A phenylalanine near the C-terminus of the target, a TOBE domain protein from Mycobacterium, is the landmark of this binding site. Its ring sits on a strand beside a leucine and a valine, just before a loop carrying an aspartate and a pair of arginines. The binder is a nanobody, numbered sequentially along its chain rather than by an antibody convention.

Target: MAGFIGSPAMNLFTLPLVDSAVSLGDWPVAVPREIAGAAGEVVVGVRPEHFEVGGLGVEMEVDVVEELGADAYLYGRITGSGKVIDAPIVARADGRNPPARGSRVRLHPEPGHVHFFGVDGRRLC

Starting nanobody: EVQLVESGGGLVQPGGSLRLSCTTSTSLSNLFLVGWYRQAPGKQRELVASISSKDVTDYADSMKGRFTISRDNARNTVFLEMNNLTTEDTAVYYCNALRLPRRGSNGEYWGQGTQVTVSS

Predicted complex (target, then binder):
């Protein structure tokens, strides 16, 4: 409960749903079958603690590191070839040895922890 | 930046009704989605209902037919009307709001919660 109120806000991305697929930068995001036939844009939500940081995924340039004991929060921007996300991104990392400010890390959403909404606000799954 | 204030919780008998209110510090038109979540002891937080700035509503399957979400834009308030309550509805109910990044600040905001207790 204590971390619940103090946690950074969910990342929200408005992304095109094209050919039953959505991409966060150059990283494909699994799309549930319930919305795979839709067209247009969707709103994709990922909480900071539900990014896997390190190794795989879209590249993030770390602008700020906020250390909160056991956790650290990385604030930055999606970088690399492909689409540029015009919104800040925040991800949780281990607070004991966090990535440095100015560094680049890779991250991707944890499967099963991605939220989808229509642009009208309807929960799609 | 956005503050959410819940009210209306309390003790109610099985079969009873209760109306929760969530008042927001900004116009509801500035919020993409406002909703209610609940968390019973030892359980994960779960969605109860949500309503968008375009009056699109969604309900968890177990709440359909018993709960109604609505909003009053003039009072910046979202309501959850709960009917035919059972002991399984006992939980802390949290207001949640989402604001899209296109309006400057992005975010997910939570209230501090209001306790609902269904007991004879």
């Amino acid at each position: 409960m204590a971390g619940f109120i103090g946690s950074p806000a969910m990342n929200l991305f408005t992304l095109p749903l094209v050919d039953s697929a959505v991409s966060l930068g150059d990283w494909p995001v699994a799309v549930p079958r319930e919305i795979a036939g839709a067209a247009g844009e969707v709103v994709v939500g990922v909480r900071p603690e539900h990014f896997e940081v390190g190794g795989l995924g879209v590249e993030m340039e770390v602008d700020v590191v906020e250390e909160l004991g056991a956790d650290a929060y990385l604030y930055g921007r999606i970088t690399g070839s492909g689409k540029v996300i015009d919104a800040p991104i925040v991800a949780r990392a281990d607070g004991r040895n966090p990535p440095a400010r100015g560094s680049r890390v890779r991250l991707h959403p944890e499967p099963g922890h991605v939220h989808f909404f229509g642009v009208d606000g309807r929960r799609l799954c | 930046e956005v503050q959410l204030v819940e009210s209306g919780g309390g003790l109610v008998q099985p079969g009873g009704s209760l109306r929760l209110s969530c008042t927001t510090s900004t116009s509801l038109s500035n919020l993409f989605l406002v909703g209610w979540y609940r968390q019973a002891p030892g359980k994960q937080r779960e969605l109860v209902a949500s309503i968008s700035s375009k009056d699109v509503t969604d309900y968890a399957d177990s709440m359909k037919g018993r709960f109604t979400i609505s909003r009053d834009n003039a009072r910046n308030t979202v309501f959850l009307e709960m009917n035919n309550l059972t002991t399984e509805d006992t939980a802390v109910y949290y207001c949640n709001a989402l604001r899209l990044p296109r309006r400057g600040s992005n975010g997910e905001y939570w209230g501090q919660g209001t306790q609902v207790t269904v007991s004879s």

All structures and binding outcomes here are predicted by computer, and none has been measured.

In the starting model, the nanobody's CDR1 covers that phenylalanine, F117. CDR2 meets the target's loop from D120 to R123, CDR3 reaches its A9, M10, L12 and R47, and the framework touches its F4 and R123. Each variant carries one or more swaps in the nanobody and is compared with the incumbent, the best design so far.

## Variant 1: R102K

R102K exchanges one long, positive side chain for another in CDR3, where the arginine has no persistent contact with the target. The modelled interface is essentially unchanged. Lysine finds no lasting partner either, so the target probably has little means of telling the two apart. The starting design remains the incumbent.

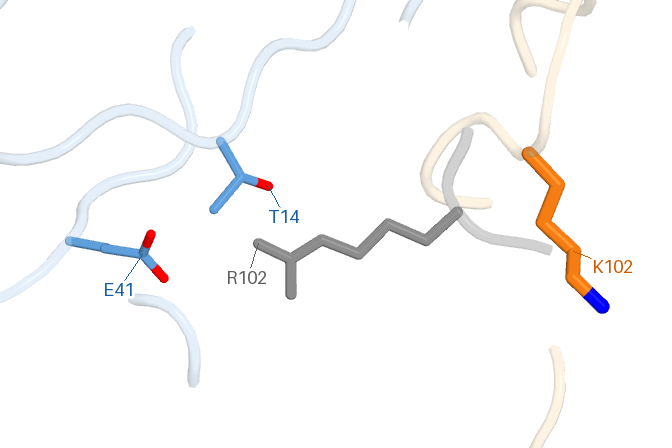
R102K is shown near T14 and E41, with the old side chain gray, the new one orange and the target's residues blue. Here and below, any dashes link polar atoms that lie close in one sampled model; the text counts only contacts that most of the models share.

## Variant 2: E108Q

E108, in CDR3, lies against the target's A9 and M10 and forms a salt bridge with its R47. E108Q keeps the shape but removes the charge. The swap is expected to hurt and is dropped. No reliable binding position emerges, so new contacts cannot be read. An amide can still form hydrogen bonds, which suggests that the attraction to R47 is what is missed.

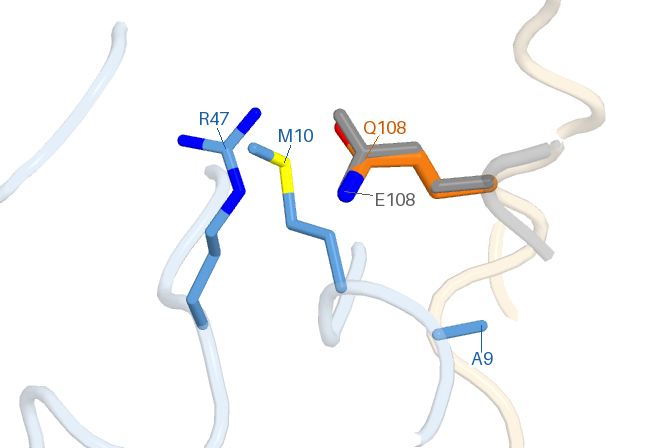
E108Q is shown with the target's A9, M10 and R47.

## Variant 3: F32T, L33F, D58G

In CDR1, F32T shrinks a ring that rests on the target's V43, F117, V119 and G121, while L33F enlarges a leucine touching its F117 and G121. In CDR2, D58G removes an aspartate that hydrogen-bonds to the backbone of target R123.

The modelled interface deteriorates sharply, with no dependable placement of the nanobody, and the incumbent stands. Lost nonpolar cover, crowding or the missing hydrogen bond could each be responsible.

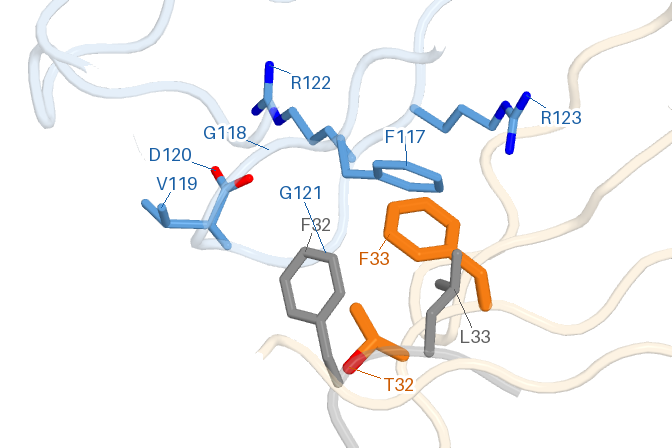
L33F and F32T are shown beside the target's F117 to R123.

## Variant 4: L33F, S50T, G107V

L33F again puts a ring in place of the leucine on the target's F117 and G121. S50T adds a methyl group to a CDR2 serine with no regular partner, and G107V adds a branched side chain where CDR3 grazes the target's A9 and L12.

This set is expected to hurt badly and is discarded. The model settles on no clear arrangement. All three swaps add bulk, so crowding is plausible, though its location is uncertain.

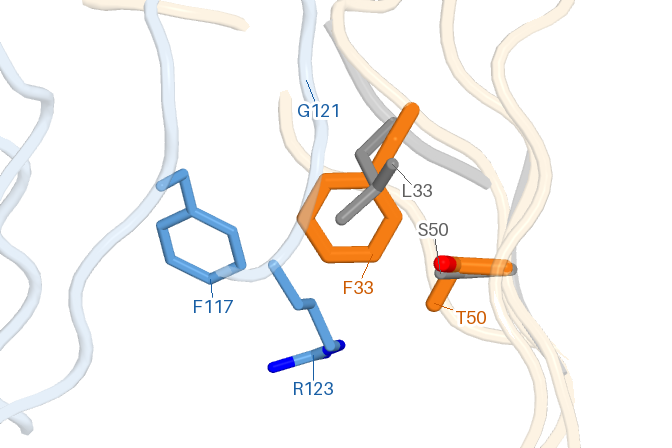
L33F and S50T appear with the target's F117, G121 and R123.

## Variant 5: R102A, G104S, S105G

These swaps shorten a CDR3 arginine and exchange the order of a nearby glycine and serine. None of the old residues holds a consistent contact with the target. The modelled interface improves, and this variant becomes the incumbent.

A102 remains free, but S104 now leans on the target's F13, and G105 makes a backbone-to-backbone hydrogen bond with its L12. Elsewhere, the nanobody's S50 gains a hydrogen bond to target R123 and D58 settles against the same arginine, while P101 loses touch with target L12. Moving the flexible glycine may let the loop lie along the target's strand, although no swap can be credited alone.

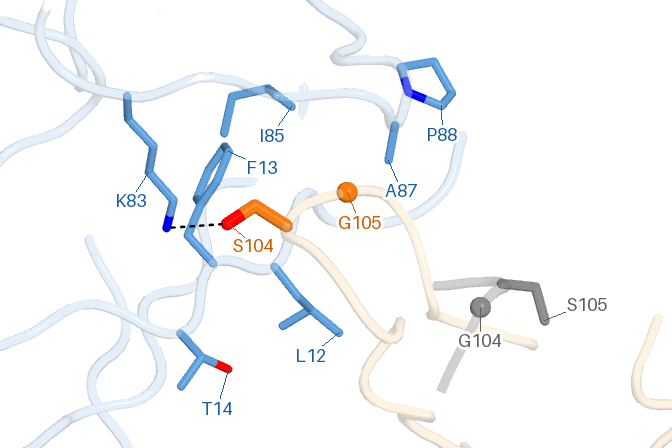
G104S and S105G are shown among target residues including L12, F13, T14 and P88.

## Variant 6: E108S

E108S puts a short, neutral side chain in place of the glutamate, which in the incumbent touches the target's A9 and M10, hydrogen-bonds to the M10 backbone and pairs with R47. A large deterioration of the modelled interface follows, leaving the binding position unresolved, and E108 stays. Serine lacks both reach and charge. Since glutamine has the reach and also fares worse, charge is the likely common factor.

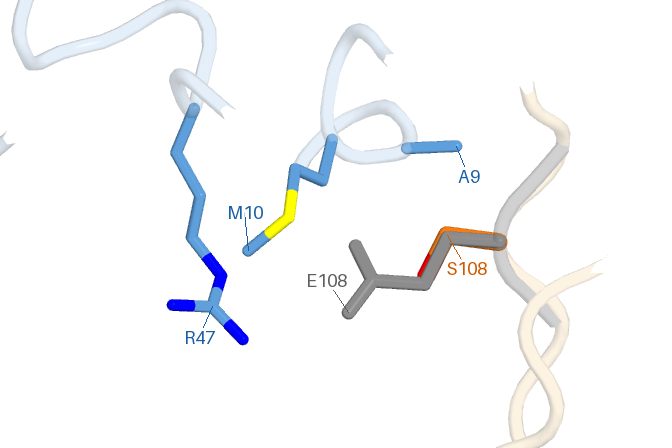
E108S is drawn beside the target's A9, M10 and R47.

## Variant 7: S104R

S104R replaces the small CDR3 serine on the target's F13 with a long, charged residue. It is expected to hurt greatly and is not kept. The prediction offers no trustworthy complex to inspect. Glycine and serine are both accommodated here, so arginine may be too large, or its charge ill suited to the nonpolar surface around F13.

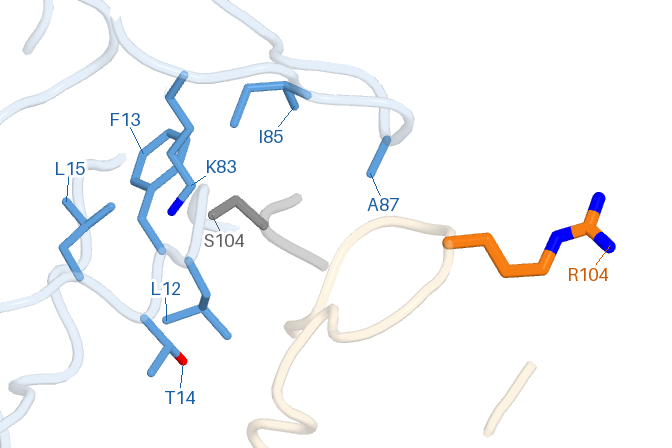
S104R is shown with target residues including F13, L15, K83 and I85.

## Variant 8: S50D, R103E, G107D

Each swap introduces an acid. S50 hydrogen-bonds to the target's R123, R103 brushes its D86, and G107 lightly meets its M10 and L12. The modelled interface deteriorates severely, no definite docking survives, and the incumbent is retained.

An aspartate near R123 looks attractive on paper. However, the new E103 could repel target D86, and D107 brings charge close to nonpolar residues. These effects cannot be separated here.

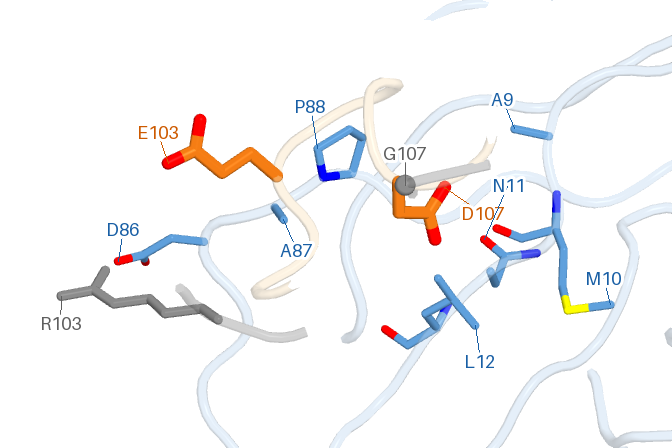
R103E and G107D appear with the target's A9 to L12 and D86 to P88.

## Variant 9: F32T

F32T now comes alone, replacing the ring that spans the target's V43, F117, V119 and G121. The swap is expected to hurt a great deal, and F32 stays. With the nanobody no longer placed reliably, the likely explanation is that small, partly polar threonine cannot cover this hydrophobic patch. The same swap may have been enough to account for variant 3.

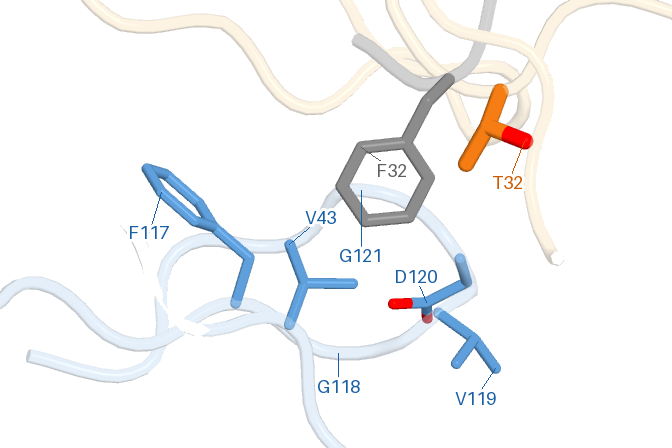
F32T is shown with the target's V43 and F117 to G121.

## Variant 10: D58E, S104Y, G105S

D58E lengthens the acid that lies against target R123 and bonds to its backbone. S104Y puts a ring where serine touches target F13, and G105S restores the starting serine where glycine bonds to the backbone of target L12.

The modelled interface deteriorates markedly, with no well-defined complex, so none of these is adopted. Tyrosine may be too bulky, as arginine seems to be, but altered hydrogen-bond geometry at 58 or 105 could also contribute.

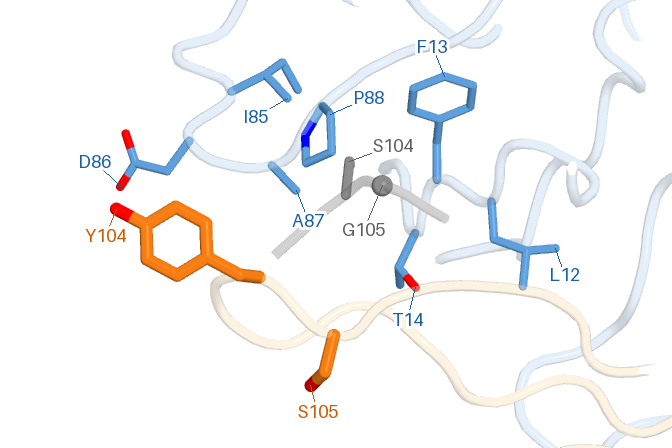
S104Y and G105S are drawn with the target's L12 to T14 and I85 to P88.

## Variant 11: R99G, L100V, G105E

Within CDR3, R99G removes an arginine that only skims target L12, L100V shortens a leucine resting on target V43, and G105E adds an acid to the glycine bonded to the L12 backbone.

Together they are expected to hurt considerably, and the incumbent holds. The binding position becomes uncertain. Valine may fall short of V43, or changing where the glycines sit may reshape the loop.

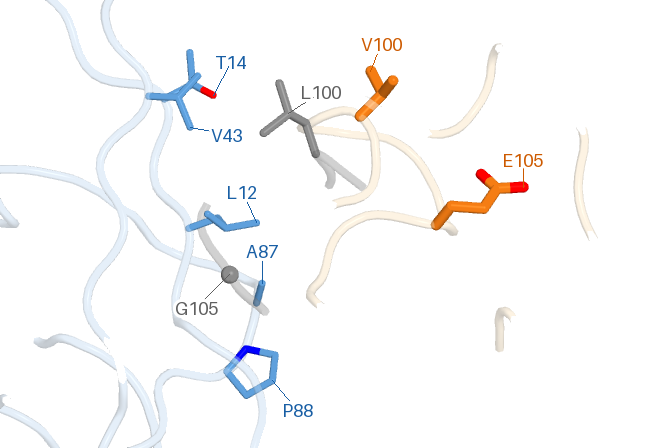
G105E and L100V are shown near the target's L12, T14, V43, A87 and P88.

## Variant 12: F32G

F32G removes the whole side chain from the target's V43, F117, V119 and G121. The modelled interface deteriorates steeply and yields no credible placement, so phenylalanine is kept. Glycine adds no hydroxyl group, yet it shares threonine's fate, pointing to the loss of the large nonpolar ring as the cause in both cases.

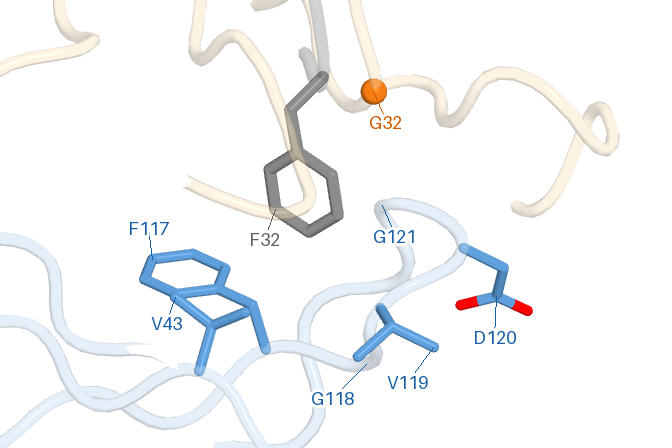
F32G appears beside the target's V43 and F117 to G121.

## Variant 13: K54T, V56L, R103Y

In CDR2, K54T shortens a lysine lying against target D120, and V56L enlarges a valine touching target D120 and R122. In CDR3, R103Y replaces the arginine at the fringe of target D86.

The combination is expected to hurt substantially and is set aside. No convincing bound arrangement appears. Removing positive charges near the target's aspartates may matter, but neither old residue forms a salt bridge, and the contacts leave the cause open.

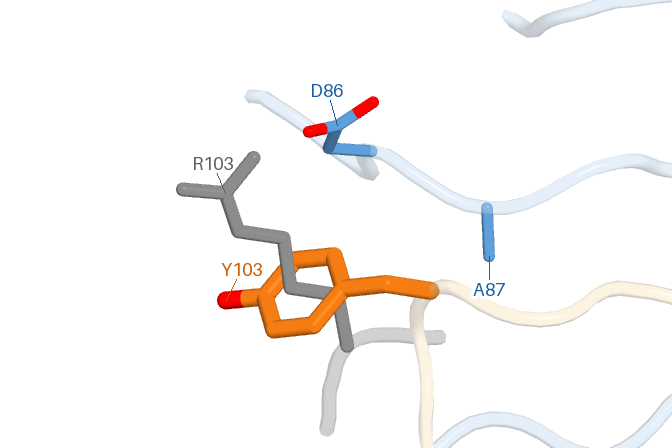
R103Y is shown with the target's D86 and A87.

## Variant 14: D58G, R99N, G107Y

D58G strips away the side chain that engages target R123. R99N shortens the arginine in slight contact with target L12, and G107Y adds a large ring where glycine passes the target's M10 and L12.

The modelled interface deteriorates heavily, the nanobody's position is left in doubt, and the incumbent stays. Valine, aspartate and tyrosine at 107 have all appeared in much poorer variants. Space there may be tight, though each came with other swaps.

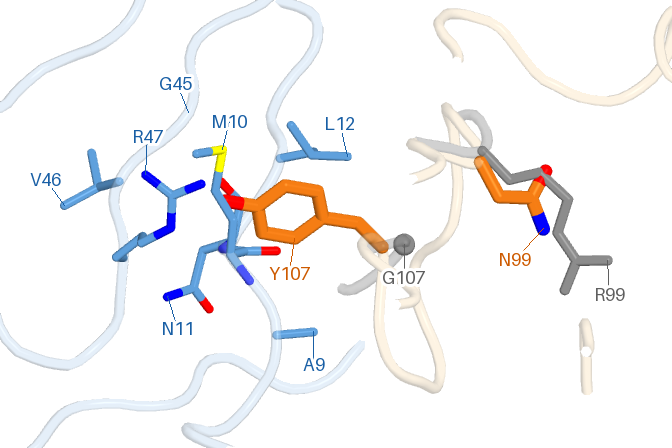
G107Y and R99N are drawn with the target's A9 to L12 and G45 to R47.

## Variant 15: N106P

N106P places a ring-constrained residue in CDR3, where asparagine makes only glancing contact with the target's A9, M10, N11 and V90. The modelled interface improves greatly, and the variant takes over as incumbent.

P106 rests on target V90. Its neighbour G107 gains a backbone-to-backbone hydrogen bond with target M10, and L100 and P101 both regain contact with target L12. Proline offers a nonpolar surface suited to valine and restricts backbone rotation, so it probably holds the surrounding loop in a shape that fits.

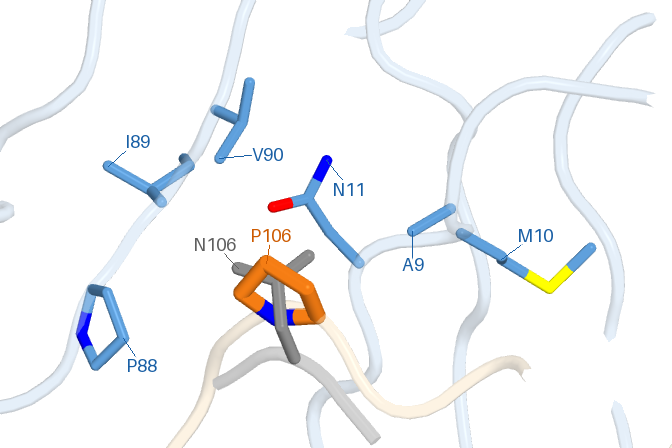
N106P is shown with the target's A9 to N11 and P88 to V90.

## Variant 16: P106Q

P106Q replaces the proline on target V90 with a flexible, polar residue. The swap is expected to hurt, and proline is retained.

Glutamine still touches V90, and it also lies against target A9 and hydrogen-bonds to its backbone. However, the nanobody loses G107's bond to M10, L100's contact with L12, and a salt bridge that D58 makes with R122 in the incumbent. Since asparagine also does worse than proline, control of loop shape seems more valuable here than a local hydrogen bond.

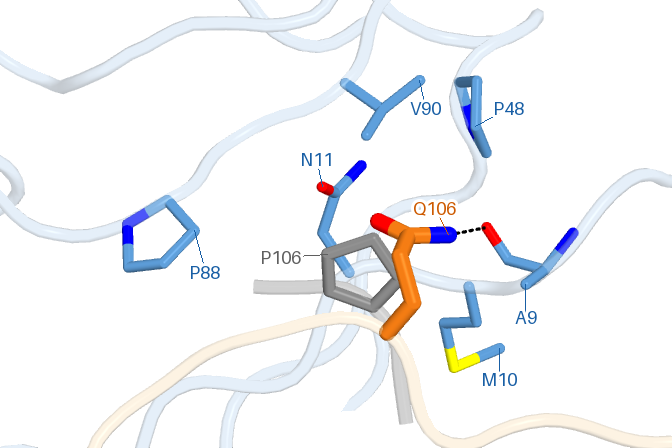
P106Q appears with target residues including A9, M10, N11 and V90.

## What the target wants

The best design is variant 15, which carries R102A, G104S, S105G and N106P. Its modelled interface improves greatly on the starting one, although confidence in that interface is only moderate.

Final nanobody: EVQLVESGGGLVQPGGSLRLSCTTSTSLSNLFLVGWYRQAPGKQRELVASISSKDVTDYADSMKGRFTISRDNARNTVFLEMNNLTTEDTAVYYCNALRLPARSGPGEYWGQGTQVTVSS

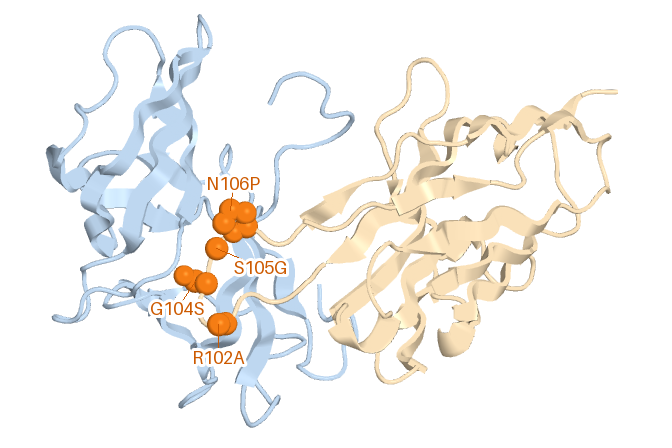
The final complex is shown with the target pale blue, the binder pale orange and side chains that differ from the start as orange spheres.

The predictions favor a large hydrophobic side chain at nanobody position 32, covering the target's V43, F117 and V119, and an acid at 108 to pair with its R47. Single swaps support both. The nanobody's L33, L98, L100 and P101 extend the nonpolar cover across target F117, V43 and L12, while its Y37, S50, S52 and D58 supply polar partners for the loop from D120 to R123. Those roles rest mainly on modelled contacts, since none of these residues is changed alone.

In CDR3, the predictions favor a compact stretch: a small residue at 104 against target F13, proline at 106 against V90, and glycines at 105 and 107 whose backbones bond to target L12, P88 and M10. Position 102 appears tolerant. The changes to avoid are shrinking F32, neutralizing E108, putting arginine at 104, exchanging P106 for a flexible amide and, less certainly, adding side chains at 105 or 107.